Q: The target is a C_GCAxxG_C_C family protein from the Terrabacteria group, with this sequence: MAEKMTPERAAEILGQGFHCSQCVMGHAAEVLGLDVDEARKRTAGLGGGMFWGEMCGAVLGAGVALGEAYGFDQPDPGEKDQILQAKVREFQKRFVEKYGTVRCRLLLGGFNIADPEGPSPCDRENPFVHCGEYCATACDILDDLLPQK

The starting binder is a nanobody, numbered sequentially along its chain: DVQLVESGGGLVQPGGSLRLSCAASGFTFSDAIMGWFRQAPGKEREFIGAINKVGIPLYYAISERGRFTISRDNSKNTLYLQMNSLRPEDTAVYYCAANLGYGDFDGEEEDFDYWGQGTLVTVSS

A: All structures here are predictions, and computation also decides whether each substitution helps, harms or preserves binding.

Q: What happens when the binder takes I to V at position 33, D to G at position 104 and D to Y at position 106?

A: This design is predicted to bind worse, so the starting sequence remains the reference, the best design so far. There, binder I33 rests against target G100. Binder D104 hydrogen-bonds to target T101 and the V102 backbone, and both D104 and D106 form salt bridges with target R103. The variant cannot be placed reliably on the target. Losing the acidic partners of that arginine may matter, but no substitution is tested alone.

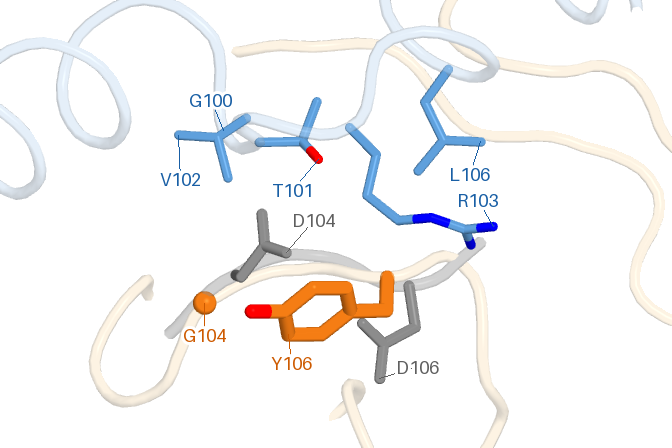
D to Y at position 106 and D to G at position 104, with old side chains gray, new ones orange, and target residues including T101, V102 and R103 blue. Here and below, any dashes link polar atoms that lie close in one sampled model; the text follows the consensus of the predictions, so the two can differ.

Q: What about V to W at position 54 with G to M at position 103?

A: Predicted binding is weaker, and the reference stays. Binder V54 lies against target Y99, while binder G103 only grazes target V96 and G100. Both replacements add bulk, so crowding is possible, though there is no dependable model of the new complex to show it.

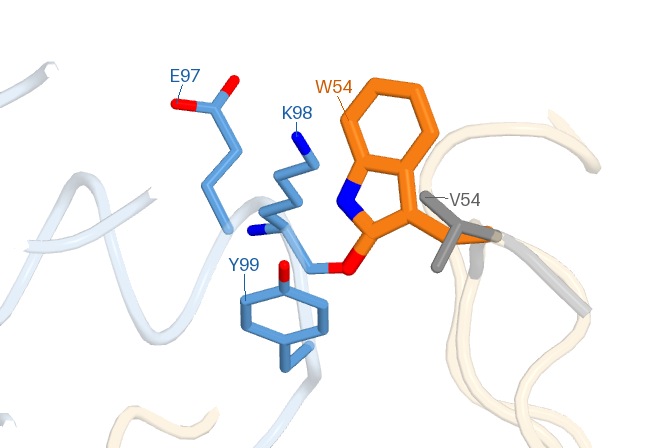
V to W at position 54, beside target E97, K98 and Y99.

Q: And F to S at position 105 alone?

A: It scores below the reference and is dropped. Binder F105, in the CDR3 loop, hydrogen-bonds through its backbone to target G100 and T101 and packs against target L106. Serine could make the same backbone bonds, so the likelier loss is the hydrophobic ring that helps seat them. That is an inference, since the variant's placement is uncertain.

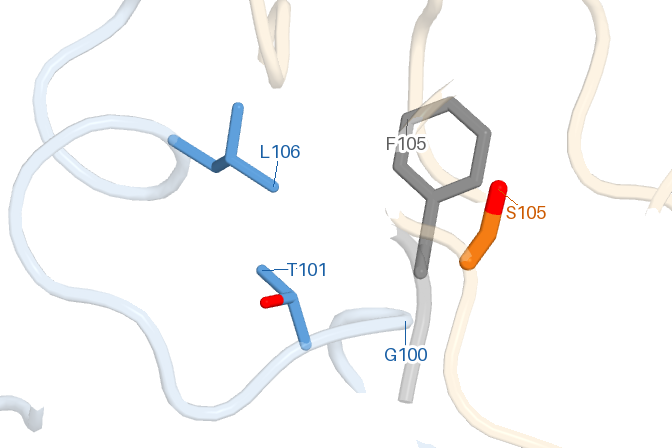
F to S at position 105, with target G100, T101 and L106.

Q: How does D to Y at position 104 fare?

A: It is predicted to bind better and becomes the reference. The aspartate's hydrogen bonds and salt bridge give way to tyrosine packing against target V96, T101 and V102. Binder D106 also shifts, trading its salt bridge to target R103 and its backbone bond to target R105 for a backbone bond to that same R103. Binder L58 loses contact with target L106. Covering this partly hydrophobic patch with a ring appears to be worth more than the charge pairing given up.

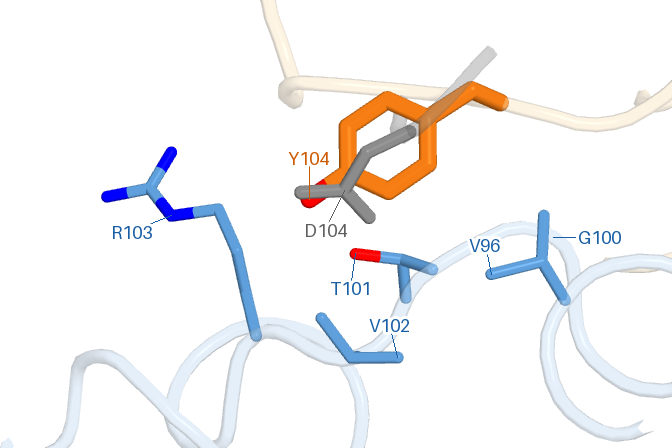
D to Y at position 104, among target V96, T101, V102 and R103.

Q: From there, what do G to S at position 103 and Y to I at position 104 do?

A: The calculation strongly disfavors them, and neither is kept. Binder G103 has only a glancing contact to lose, whereas Y104 covers target V96, T101 and V102. No convincing arrangement emerges for the variant. The missing ring is a natural suspect, although the serine may contribute.

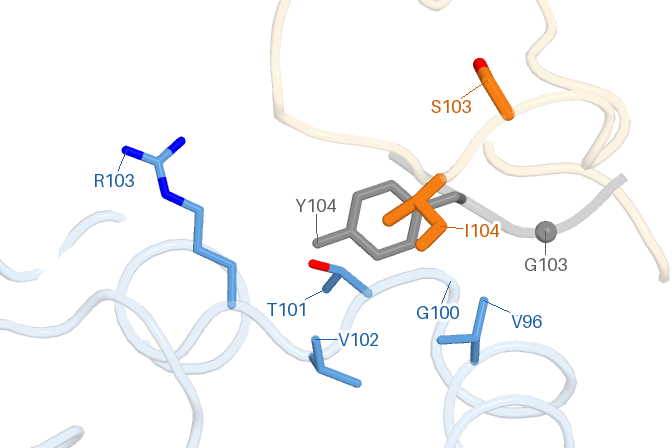
Y to I at position 104 and G to S at position 103, near target V96, G100, T101 and V102.

Q: Suppose the design has G to L at position 103, Y to G at position 104 and D to Y at position 106?

A: Predicted binding is far weaker, so the reference holds. Glycine leaves no side chain to replace the packing of binder Y104, and large residues arrive on either side, including at D106, whose backbone bonds to target R103. The loop may be reshaped, but the new contacts cannot be read with any confidence.

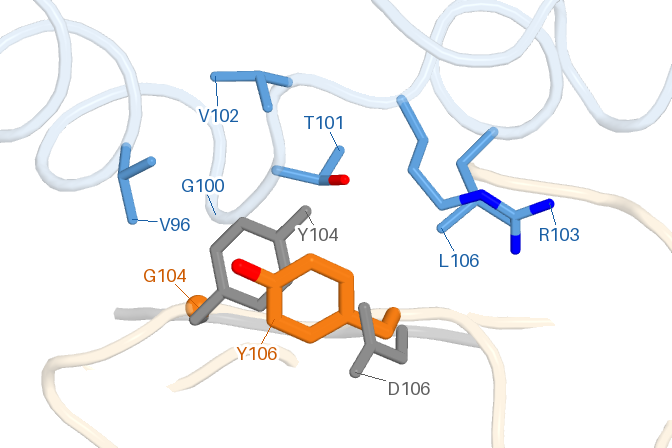
Y to G at position 104 and D to Y at position 106, with target V96, T101, V102, R103 and L106.

Q: What of D to N at position 106, E to D at position 108 and F to Y at position 112?

A: This design scores far below the reference and is set aside. Binder D106 bonds to target R103 through its backbone, which asparagine retains, and binder E108 and F112 have no lasting contact with the target. The variant has no trustworthy pose, and the old contacts do not explain so large a drop from such conservative substitutions.

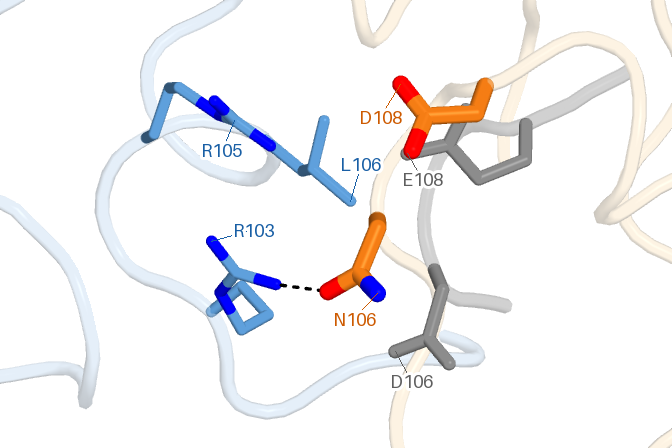
D to N at position 106 and E to D at position 108, with target R103, R105 and L106.

Q: And N to G at position 99, G to A at position 101 and Y to S at position 104?

A: Together they are predicted to weaken binding and are not carried forward. Binder N99 and G101 do not consistently reach the target, while serine is too small to cover the patch beneath binder Y104. Lost packing is plausible, as is altered loop flexibility from moving a glycine. The modelled complex is too uncertain to distinguish them.

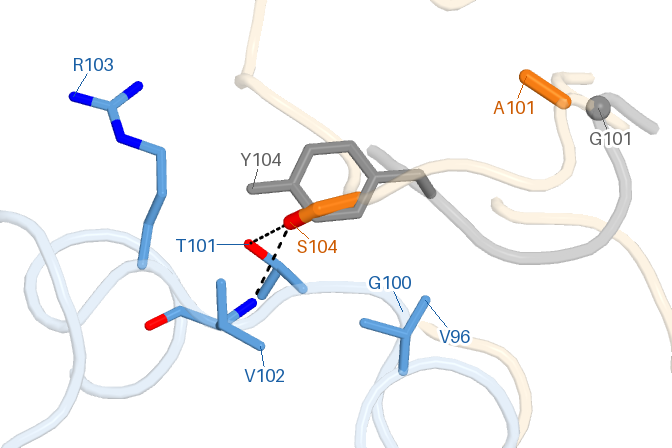
Y to S at position 104 and G to A at position 101, with target V96, T101 and V102.

Q: What does G to R at position 103 do by itself?

A: The calculation favors it, making this the new reference. The glycine's faint contact with target V96 and G100 disappears, and the arginine finds no steady partner. Elsewhere, binder L58 in CDR2 now packs against target T101, L106 and L107. The benefit therefore seems indirect, perhaps a change in how the nanobody sits. It also shows that a large side chain can be accommodated here.

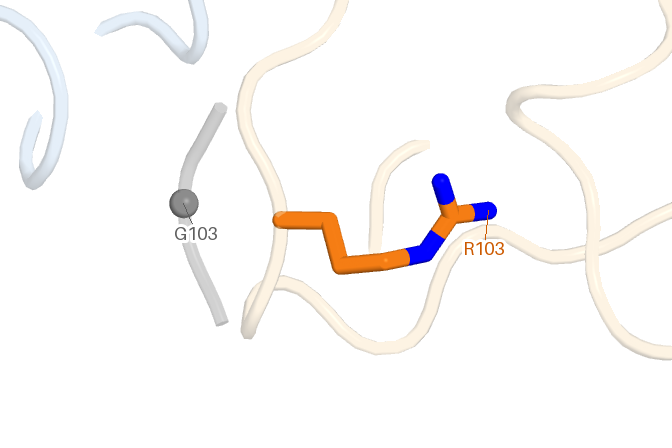
G to R at position 103, with the old binder laid onto the new pose and no target residue close enough to draw.

Q: How about Y to V at position 104?

A: That design is predicted to bind far worse, so tyrosine stays. In the current reference, binder Y104 packs against target V96, T101 and V102 and also hydrogen-bonds to T101 and the V102 backbone. The valine variant finds no reliable placement. Valine is hydrophobic but short and branched, and it probably cannot span the same surface.

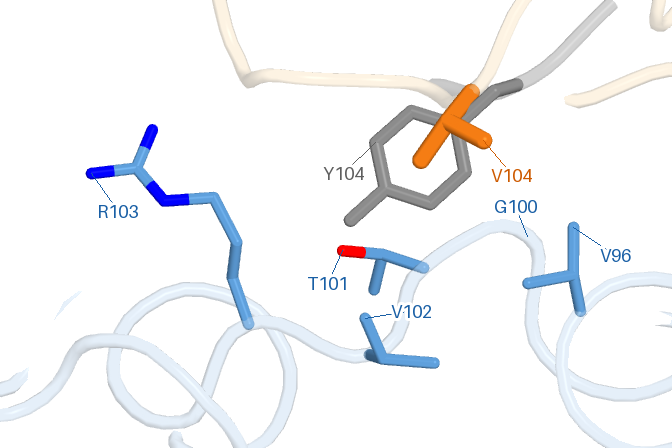
Y to V at position 104, beside target V96, T101 and V102.

Q: What follows from D to E at position 31 and A to S at position 32?

A: The pair scores above the reference and is carried forward. Neither CDR1 position makes a persistent target contact before or after, so the contacts leave this gain unexplained.

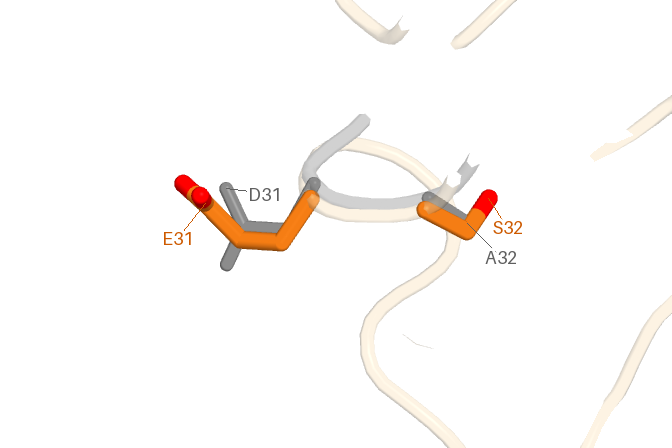
D to E at position 31 and A to S at position 32, with no target residue near enough to show.

Q: What about N to R at position 99, L to F at position 100 and G to P at position 101?

A: Predicted binding is stronger, and this design becomes the reference. None of these positions engages the target steadily, before or after. Their neighbour, binder Y102, however, gains packing against target E97 and hydrogen bonds to the backbones of target K98 and G100. Meanwhile binder I33 loses its packing with target G100, as does binder K53 with target K98. The substitutions may shape CDR3 to present Y102, with proline limiting its flexibility, but none can be credited individually.

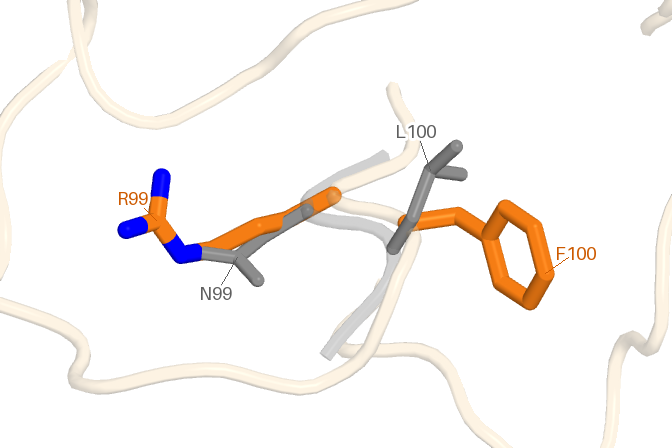
N to R at position 99 and L to F at position 100, with no target residue within drawing range.

Q: And Y to I at position 104, this time alone?

A: It is strongly disfavored by the calculation, and the reference is unchanged. Isoleucine still touches target V96 but loses the tyrosine's packing against T101 and V102 and its hydrogen bond to T101. Binder L58 also loses target T101. This suggests that hydrophobicity is not enough, and that the patch suits tyrosine's length and flat shape.

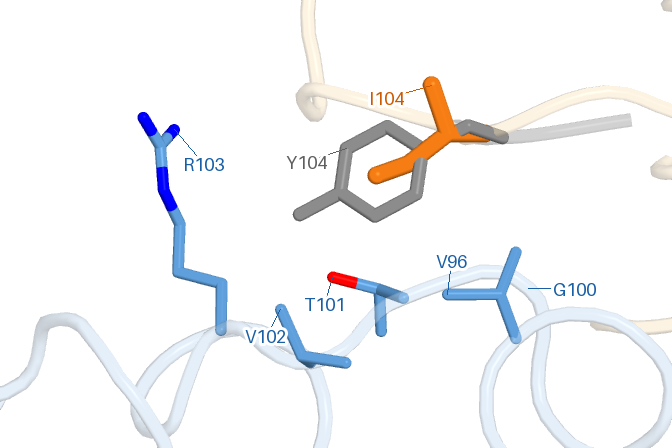
Y to I at position 104, with target V96, T101 and V102.

Q: What happens with L to A at position 58, Y to N at position 59 and R to T at position 103?

A: They are predicted to weaken binding greatly and are discarded. Binder L58 nestles against target T101 and L106, while binder Y59 only brushes target G109 and G110, and binder R103 skims target G100. Shortening the leucine could remove useful packing, but without a credible pose or separate substitutions, the cause stays open.

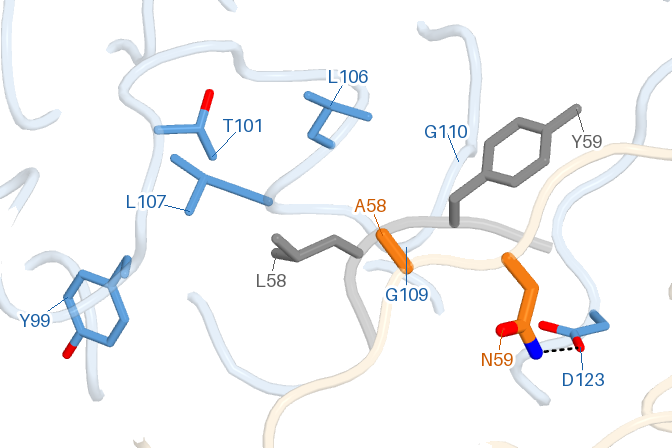
L to A at position 58 and Y to N at position 59, near target T101, L106, L107, G109 and G110.

Q: And I to M at position 56 with F to I at position 105?

A: This scores far below the reference, which stands. Binder I56 contacts target Y99 and H130, and binder F105 lies against target L106. Both replacements are hydrophobic, yet the variant cannot be positioned with confidence. Side-chain shape probably matters at one or both sites.

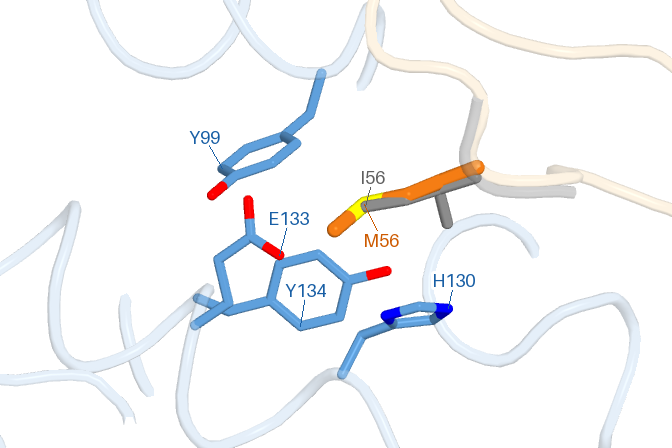
I to M at position 56, among target Y99, H130, E133 and Y134.

Q: Which design is best overall?

A: It combines D to E at position 31, A to S at position 32, N to R at position 99, L to F at position 100, G to P at position 101, G to R at position 103 and D to Y at position 104. It is predicted to bind far better than the start, with a confidently modelled interface.

Its sequence is: DVQLVESGGGLVQPGGSLRLSCAASGFTFSESIMGWFRQAPGKEREFIGAINKVGIPLYYAISERGRFTISRDNSKNTLYLQMNSLRPEDTAVYYCAARFPYRYFDGEEEDFDYWGQGTLVTVSS

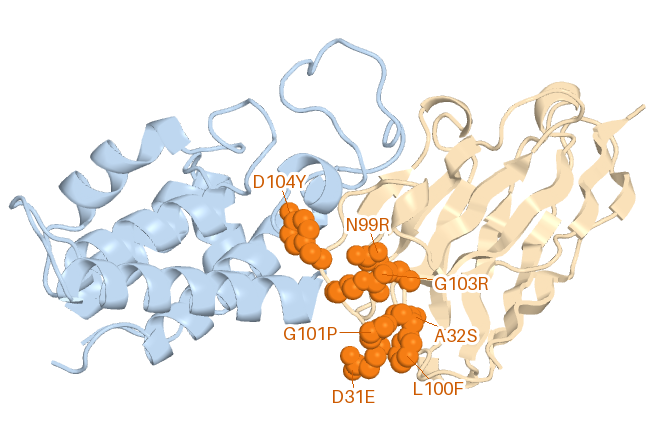
The whole final complex, with the target pale blue, the binder pale orange and side chains that differ from the start as orange spheres.

Q: What does this target want from a binder?

A: The predictions favor aromatic CDR3 residues along the target stretch from V96 to L106. The clearest case is tyrosine at binder position 104, covering target V96, T101 and V102, followed by phenylalanine at 105 against target L106. Binder Y102 adds packing and bonds to the target backbone, while the backbones of binder F105 and D106 supply further hydrogen bonds.

In CDR2, the favored design keeps hydrophobic V54 and I56 against target Y99, and L58 against target T101 and L106, though none is varied alone. Polar binder N52 and K53 bond to the target backbone. Positions with little direct contact matter too, with arginine favored over glycine at binder position 103.

The predictions argue against small or branched aliphatic residues at binder position 104, against removing the ring at 105, and against assuming that conservative substitutions are harmless. They also favor giving up the starting salt bridges in exchange for the tyrosine's broader packing.